# Mutating a minibinder against an actinomycete PadR domain

The binder covers a surface of two helices, a pair of strands and adjoining loops on a PadR N-terminal domain-containing transcription regulator from Actinomycetes. Tyrosines and aliphatic side chains lie there among several basic residues. All structures and binding effects described here are computed and would need confirming by experiment.

Target sequence: MSASSSLREPSYYILAALLDGPMHGYAIIKHAAQASQGRVNLAVGTLYGALDRLAGEGRVSVDREEIVEGRTRRYYRLTDLGRQALIAEASRMQHAAGVVFRRLATPIVGPA

Starting binder, 68 residues: MSYEEIVDILLFMFDDMKEEGDLNEEEMEEKMEEMLEEFRSQLTDEQFDDIKDMIKEKIKEYFKKLNQ

The predicted pose of the binder on its target:
Amino acid sequence: MSASSSLREPSYYILAALLDGPMHGYAIIKHAAQASQGRVNLAVGTLYGALDRLAGEGRVSVDREEIVEGRTRRYYRLTDLGRQALIAEASRMQHAAGVVFRRLATPIVGPA
Amino acid sequence: MSYEEIVDILLFMFDDMKEEGDLNEEEMEEKMEEMLEEFRSQLTDEQFDDIKDMIKEKIKEYFKKLNQ
Repeated sequence: MSASSSLREPSYYILAALLDGPMHGYAIIKHAAQASQGRVNLAVGTLYGALDRLAGEGRVSVDREEIVEGRTRRYYRLTDLGRQALIAEASRMQHAAGVVFRRLATPIVGPA
Repeated sequence: MSYEEIVDILLFMFDDMKEEGDLNEEEMEEKMEEMLEEFRSQLTDEQFDDIKDMIKEKIKEYFKKLNQ
């Protein structure tokens, strides 16, 4: 797995939040916290920094914009490139977990 | 990050929280204050207090409207 396909944990959960469709920033924060069982509580600055990086990498894009009380609300969506990065990282983690769980499933019976 | 950018981000979050509709007035105020605190080091005391007061008023107005 190359360094360009590796995702930081906040980025992983941001992309995962977008699997079901476009979301605005607060929805992403909520979904990331729920999906990580409270381990990833995105600070607002971290969210926008990660979205900016992910957009620069072509992994998210703006799906649409709304005007809400004179302000622009952005909905972000997962791109094909972002989906592929997410799948690659999930696969890497599945293999990594297998290293541990396969060893736990092997009987440890010490010979005398 | 500029003062104006911080205000815009916080108001985007407020608008998003209204869309989700999952918080009461006290919960929304508490969450917004947590988010404001993230920017404490980038704000003067006056700027921080101004944003805090503005957000509290917007939350109060929103929930007043919902109760009509």

The binder's first helix makes most of the contacts, with its Met13 against target Gly25, Tyr26, Ile29, Val44 and Tyr48. Its second helix meets target Ala43 and Val44. Every mutation is in the binder, and each mutant is compared with the parent sequence, the best design up to that point.

## E20K

Variant E20K, assessed against the target, shows a large predicted loss in affinity. Glu20, in the first helix, hydrogen-bonds to target His24, rests against Tyr26 and forms a salt bridge with Lys30. The mutant cannot be placed reliably, so its contacts are unknown, but repulsion between the new lysine and target Lys30 is a plausible cause.

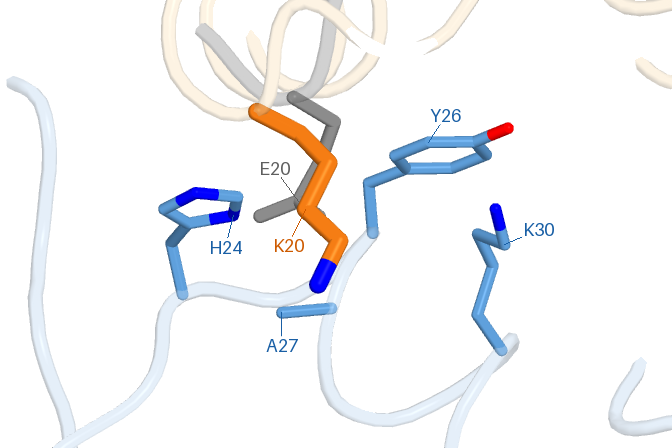
E20K beside target His24, Tyr26 and Lys30, with the old side chain gray, the new one orange and target residues blue. Only one of the repeated predictions is pictured each time, with dashes for its possible hydrogen bonds; the description keeps to bonds found in a majority of the models.

## I9L

I9L has no clear effect on predicted binding. Ile9, in the first helix, touches target Val44 and Tyr48, while leucine keeps only Tyr48. The similarly sized hydrophobic side chain seems an adequate substitute, but it is not carried forward.

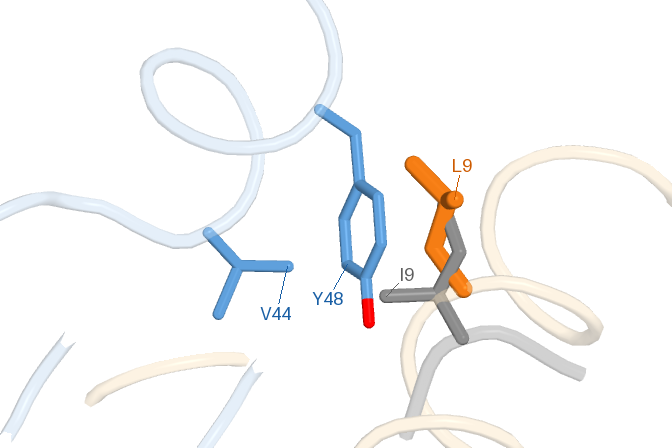
I9L with target Val44 and Tyr48.

## D16G

The D16G variant is predicted to bind better and becomes the parent sequence. Asp16, in the first helix, hydrogen-bonds to target His24 and the backbone of Gly25 and Tyr26, and pairs with Arg73. Glycine only grazes His24 and Tyr26. Fitting a charged side chain into this close approach may cost more than its bonds repay.

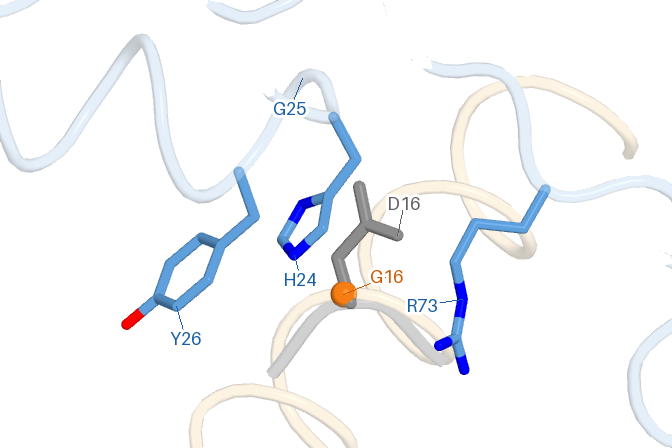
D16G with target His24, Gly25, Tyr26 and Arg73.

## K65R

K65R brings no appreciable change in computed affinity and is not kept. Both side chains are positive, and neither makes a lasting target contact from this position in the third helix.

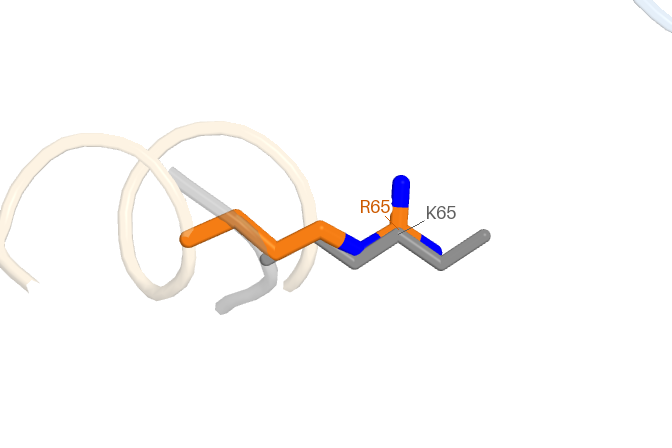
K65R, with no target residue near enough to be drawn.

## D50A+K58E

D50A+K58E is predicted to be favorable, and both mutations are kept. Both lie in the third helix, where position 50 stays clear of the target. Lys58 has no stable contact in the parent sequence, whereas Glu58 forms a salt bridge with target Arg71. That pairing could explain the gain, although neither mutation is tested alone.

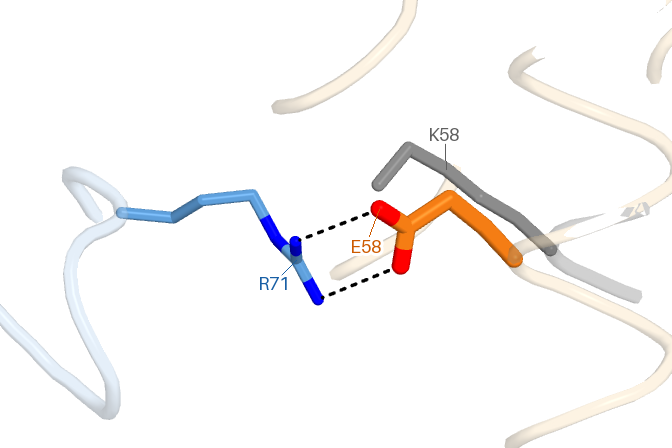
K58E with target Arg71.

## F12E+K65R

The F12E+K65R variant binds better in the prediction and becomes the parent sequence. Phe12, in the first helix, lies against target Tyr48, Thr72 and Arg74. Glutamate instead hydrogen-bonds to Tyr48 and the Arg74 backbone and pairs with the Arg74 side chain, a chemical match for this polar pocket. Arg65 makes no stable contact here. The earlier neutral result for K65R points toward F12E, though that was on a different parent sequence.

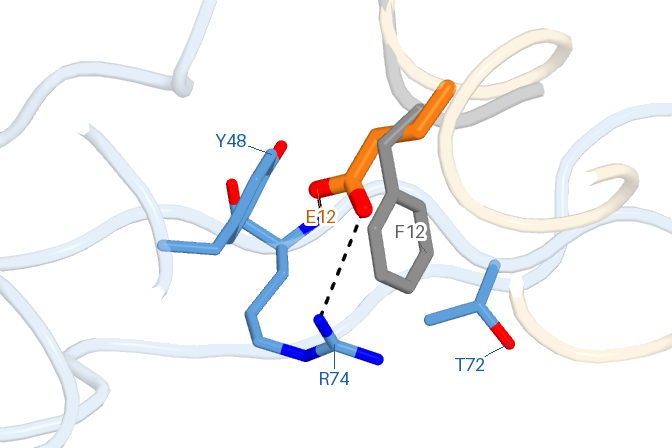
F12E with target Tyr48, Thr72 and Arg74.

## G16Y+E19Y+L23V

G16Y+E19Y+L23V gives a large loss in predicted affinity. Tyr16 presses against target His24, Tyr26 and Lys30, while binder Glu20 loses His24. Tyr19 gives up the glutamate's salt bridge to target Arg73, and Val23, in a loop, loses a faint contact with target Tyr26. Crowding and lost charge pairing may both contribute.

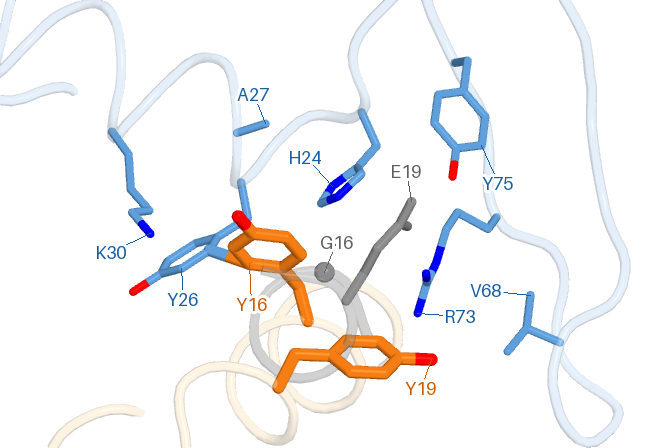
G16Y and E19Y with target His24, Tyr26, Lys30 and Arg73.

## E20V+D22Q+K31F

E20V+D22Q+K31F is strongly unfavorable in the model. Val20 keeps only target Tyr26, and Gln22, in the loop, reduces a salt bridge with target Lys30 to a hydrogen bond. Phe31, in the second helix, adds contact with target Tyr26, which apparently cannot make up for removing both acidic partners of Lys30.

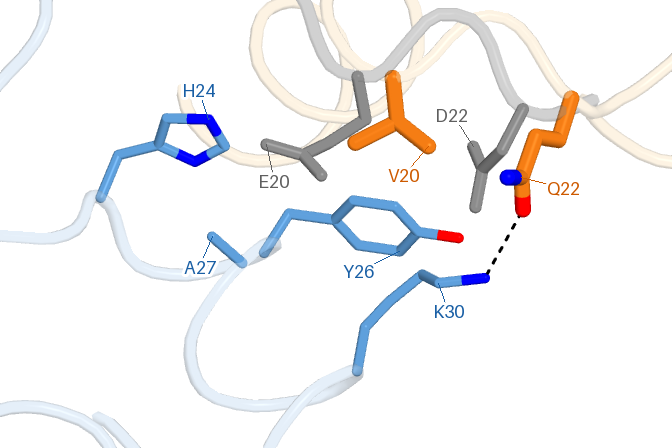
E20V and D22Q with target His24, Tyr26 and Lys30.

## E12I+E20Q

The E12I+E20Q variant is expected to bind worse. Ile12 cannot make the glutamate's polar bonds and only brushes target Tyr48 and Arg71. Gln20 stays against target Tyr26 but loses His24 and Lys30, despite resembling glutamate in shape. Either missing carboxylate could be responsible.

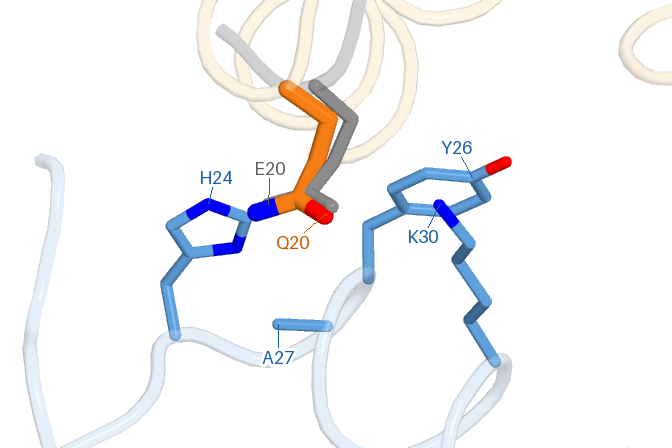
E20Q with target His24, Tyr26 and Lys30.

## G16M

G16M causes a large drop in computed affinity. Methionine reaches target His24, Tyr26 and Arg73, but binder Glu20 loses His24 and Glu19 no longer lies against Arg73. This single mutation suggests that bulk at position 16 displaces neighboring contacts worth more than those it adds.

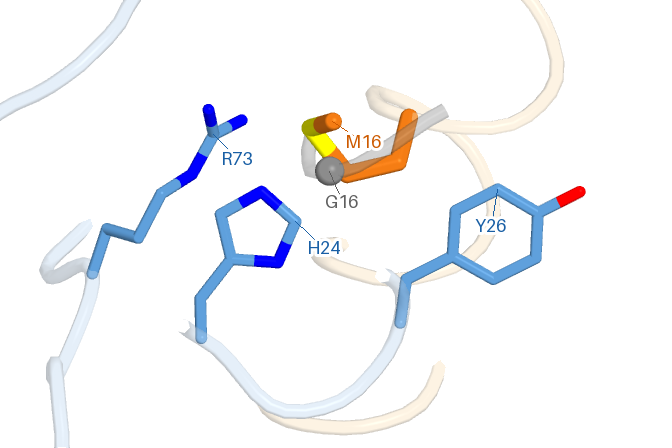
G16M with target His24, Tyr26 and Arg73.

## M17F

M17F is predicted to be strongly unfavorable. Both side chains touch target Tyr26 from the first helix. With phenylalanine, binder Glu20 trades target His24 for a hydrogen bond to Tyr26, and Glu19 loses close contact with target Arg73. The rigid ring may shift the helix where flexible methionine adapts.

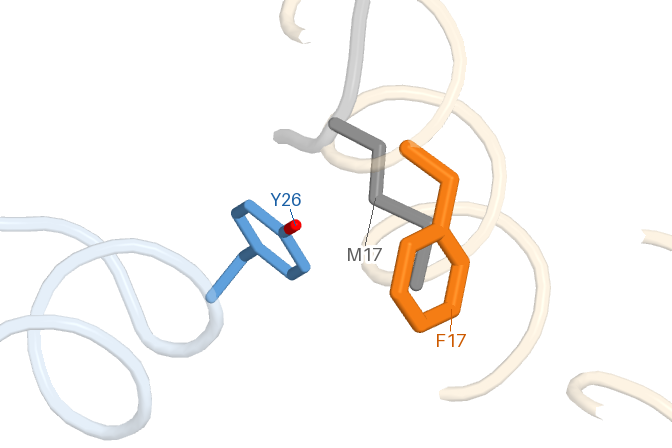
M17F with target Tyr26.

## E12K+F14M+D15L

The E12K+F14M+D15L variant binds worse in the model. Lys12 touches target Thr72 but loses the bonds to Tyr48 and Arg74, and Met14 loses a marginal contact with target Arg71. Leu15 lies against target Val68, Glu69 and Arg71, where aspartate had a salt bridge to Arg71. Removing acids from this arginine-rich surface is a possible cause, but the effects are not separated.

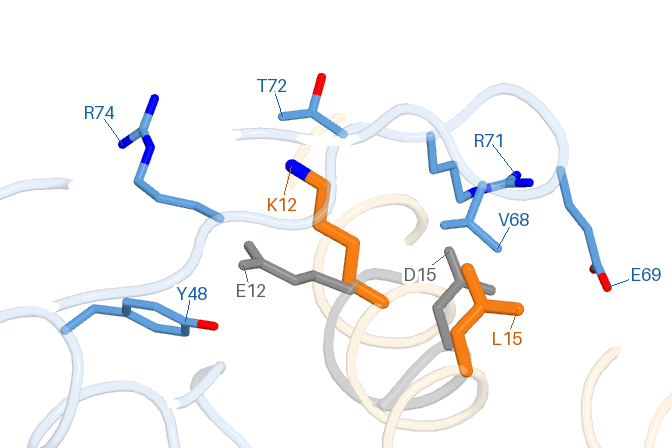
E12K and D15L with target Tyr48, Val68, Glu69, Arg71, Thr72 and Arg74.

## I9W

I9W gives a predicted gain in affinity and is carried forward. In this parent sequence Ile9 touches only target Tyr48, whereas tryptophan spans Val44, Gly45 and Tyr48. Binder Met13 also regains target Ile29. The broad indole ring probably covers this nonpolar patch more fully than isoleucine or leucine can.

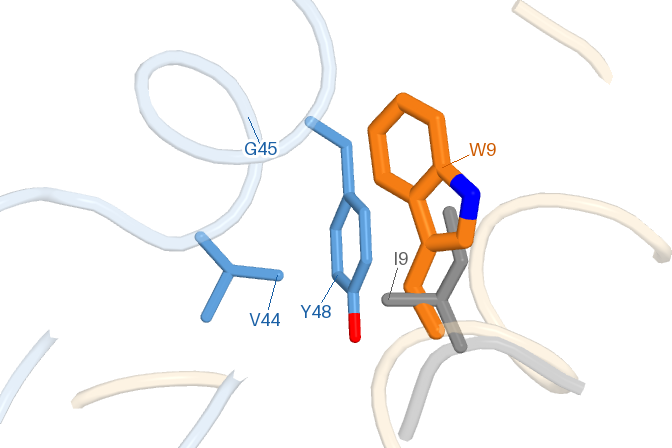
I9W with target Val44, Gly45 and Tyr48.

## G16Q+R65K

G16Q+R65K is highly unfavorable by the computed estimate. Gln16 hydrogen-bonds to the backbone of target Gly25 and Tyr26, much as the original aspartate does, but binder Glu12 loses its bond to target Tyr48 and Glu58 its pairing with Arg71. Lys65 also lacks the salt bridge that Arg65 by now makes with target Glu69. The result fits crowding at position 16, though the reversion may contribute.

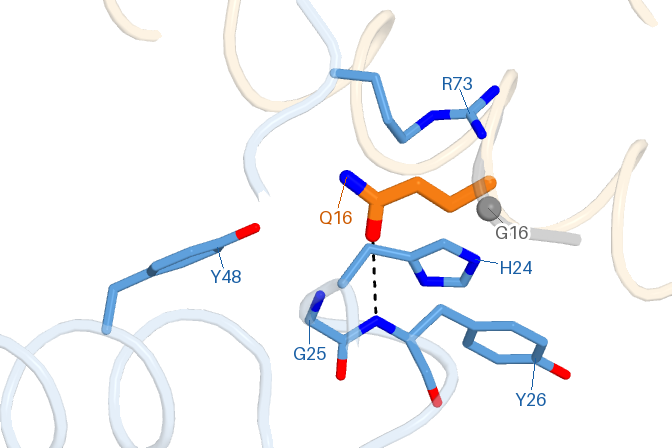
G16Q with target His24, Gly25, Tyr26, Tyr48 and Arg73.

## E19A+E20D+F39H

The E19A+E20D+F39H variant is predicted to bind much worse. Ala19 still touches target Arg73 but cannot pair with its charge, while Asp20 retains the bonds to target His24 and Lys30. In the second helix, His39 only skims target Val44, which Phe39 sits against, and binder Glu38 also loses its packing there. Polar and nonpolar contacts weaken together, so the shorter acid cannot be singled out.

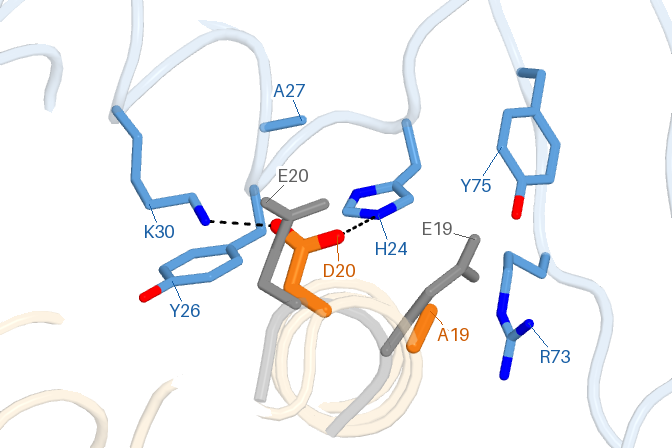
E20D and E19A with target His24, Tyr26, Lys30 and Arg73.

## M1P+F14L+I55L

M1P+F14L+I55L yields a gain in modelled affinity, and all three mutations are kept. Pro1 at the terminus, Leu14 in the first helix and Leu55 in the third make no lasting target contact. Binder Phe39 gains target Gly45, while Lys18 loses its salt bridge to target Glu69. These contacts do not explain the gain, which might arise within the binder's own fold.

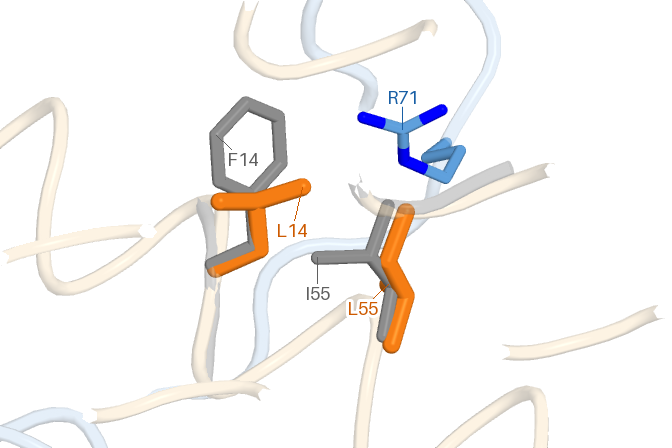
F14L and I55L with target Arg71.

## E19Q+E20N

E19Q+E20N is predicted to be unfavorable. Gln19 hydrogen-bonds to target His24, Arg73 and Tyr75, while Asn20 keeps only Tyr26. The salt bridges from these positions to target Arg73 and Lys30 disappear, suggesting that neutral amides do not replace the pair of charges.

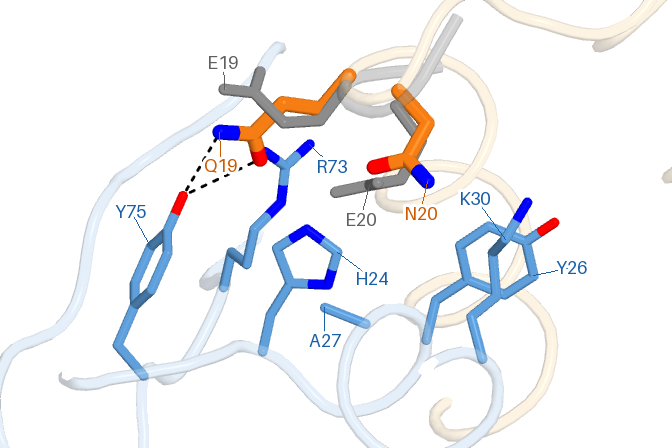
E19Q and E20N with target His24, Tyr26, Lys30, Arg73 and Tyr75.

## E12K

The E12K variant is predicted to bind about as well and is not kept. Lysine loses the bonds to target Tyr48 and Arg74, lightly touching Tyr48 and Thr72, while binder Asp15 switches from target Arg71 to Arg73. Glu12's bonds thus appear dispensable here. The earlier gain with F12E may owe something to removing phenylalanine, and the loss with E12K+F14M+D15L may stem from the accompanying mutations.

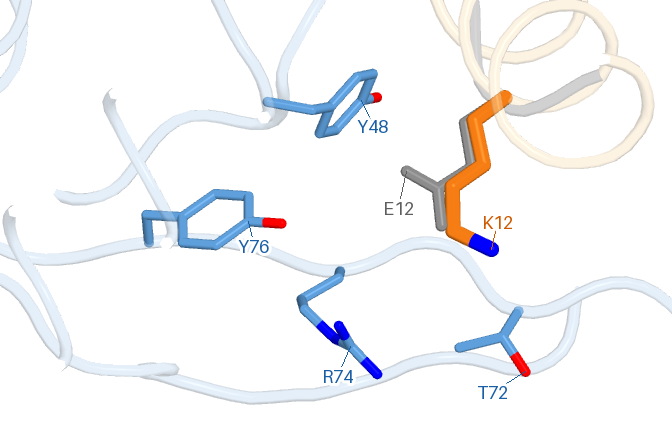
E12K with target Tyr48, Thr72 and Arg74.

## L11H

L11H leaves computed affinity essentially unchanged and is not kept. Leucine and histidine both lie against target Arg71 from the first helix, so this contact seems not to require a purely hydrophobic side chain.

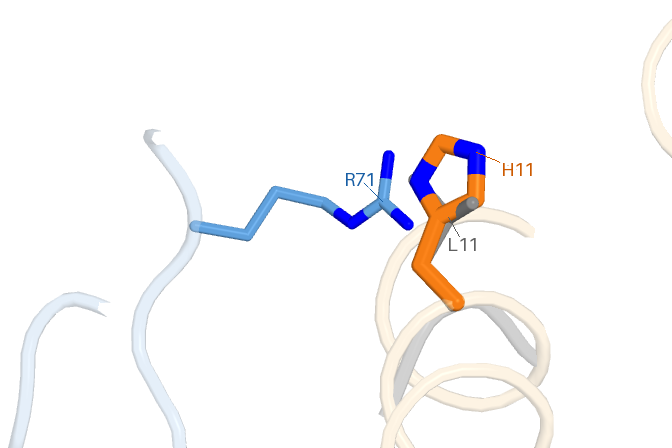
L11H with target Arg71.

## The final design

The best design overall is the M1P+F14L+I55L mutant, which also inherits I9W+F12E+D16G+D50A+K58E+K65R. It is predicted to bind far better than the starting binder, with a confidently modelled interface.

Final sequence: PSYEEIVDWLLEMLDGMKEEGDLNEEEMEEKMEEMLEEFRSQLTDEQFDAIKDMLKEEIKEYFKRLNQ

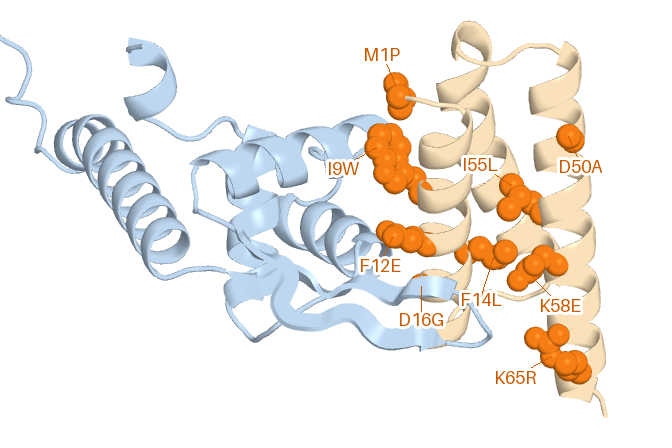
The whole final complex, with the target pale blue, the binder pale orange and side chains that differ from the start as orange spheres.

## What the predictions favor on this target

The predictions favor nonpolar coverage of target Val44 and Tyr48, with tryptophan the best residue tried at binder position 9. Binder Met13, Met35 and Phe39 complete this patch, though none is mutated alone. Near target His24 and Tyr26, space appears limited: glycine is preferred at binder position 16 and methionine over phenylalanine at 17. Larger side chains at 16 are best avoided, even when they offer hydrogen bonds.

Around this core, the predictions favor acids facing the target's basic residues. Binder Glu20, which meets target His24, Tyr26 and Lys30, has the strongest support: every mutant that replaces it fares worse, and lysine alone causes a large predicted loss. Binder Asp22 pairs with target Lys30, Glu19 with Arg73, and Asp15 and Glu58 with Arg71, while Arg65 meets target Glu69. These are worth preserving, although their support comes from combined mutations. Binder positions 11 and 12 are more tolerant, accepting histidine and lysine respectively with little predicted change.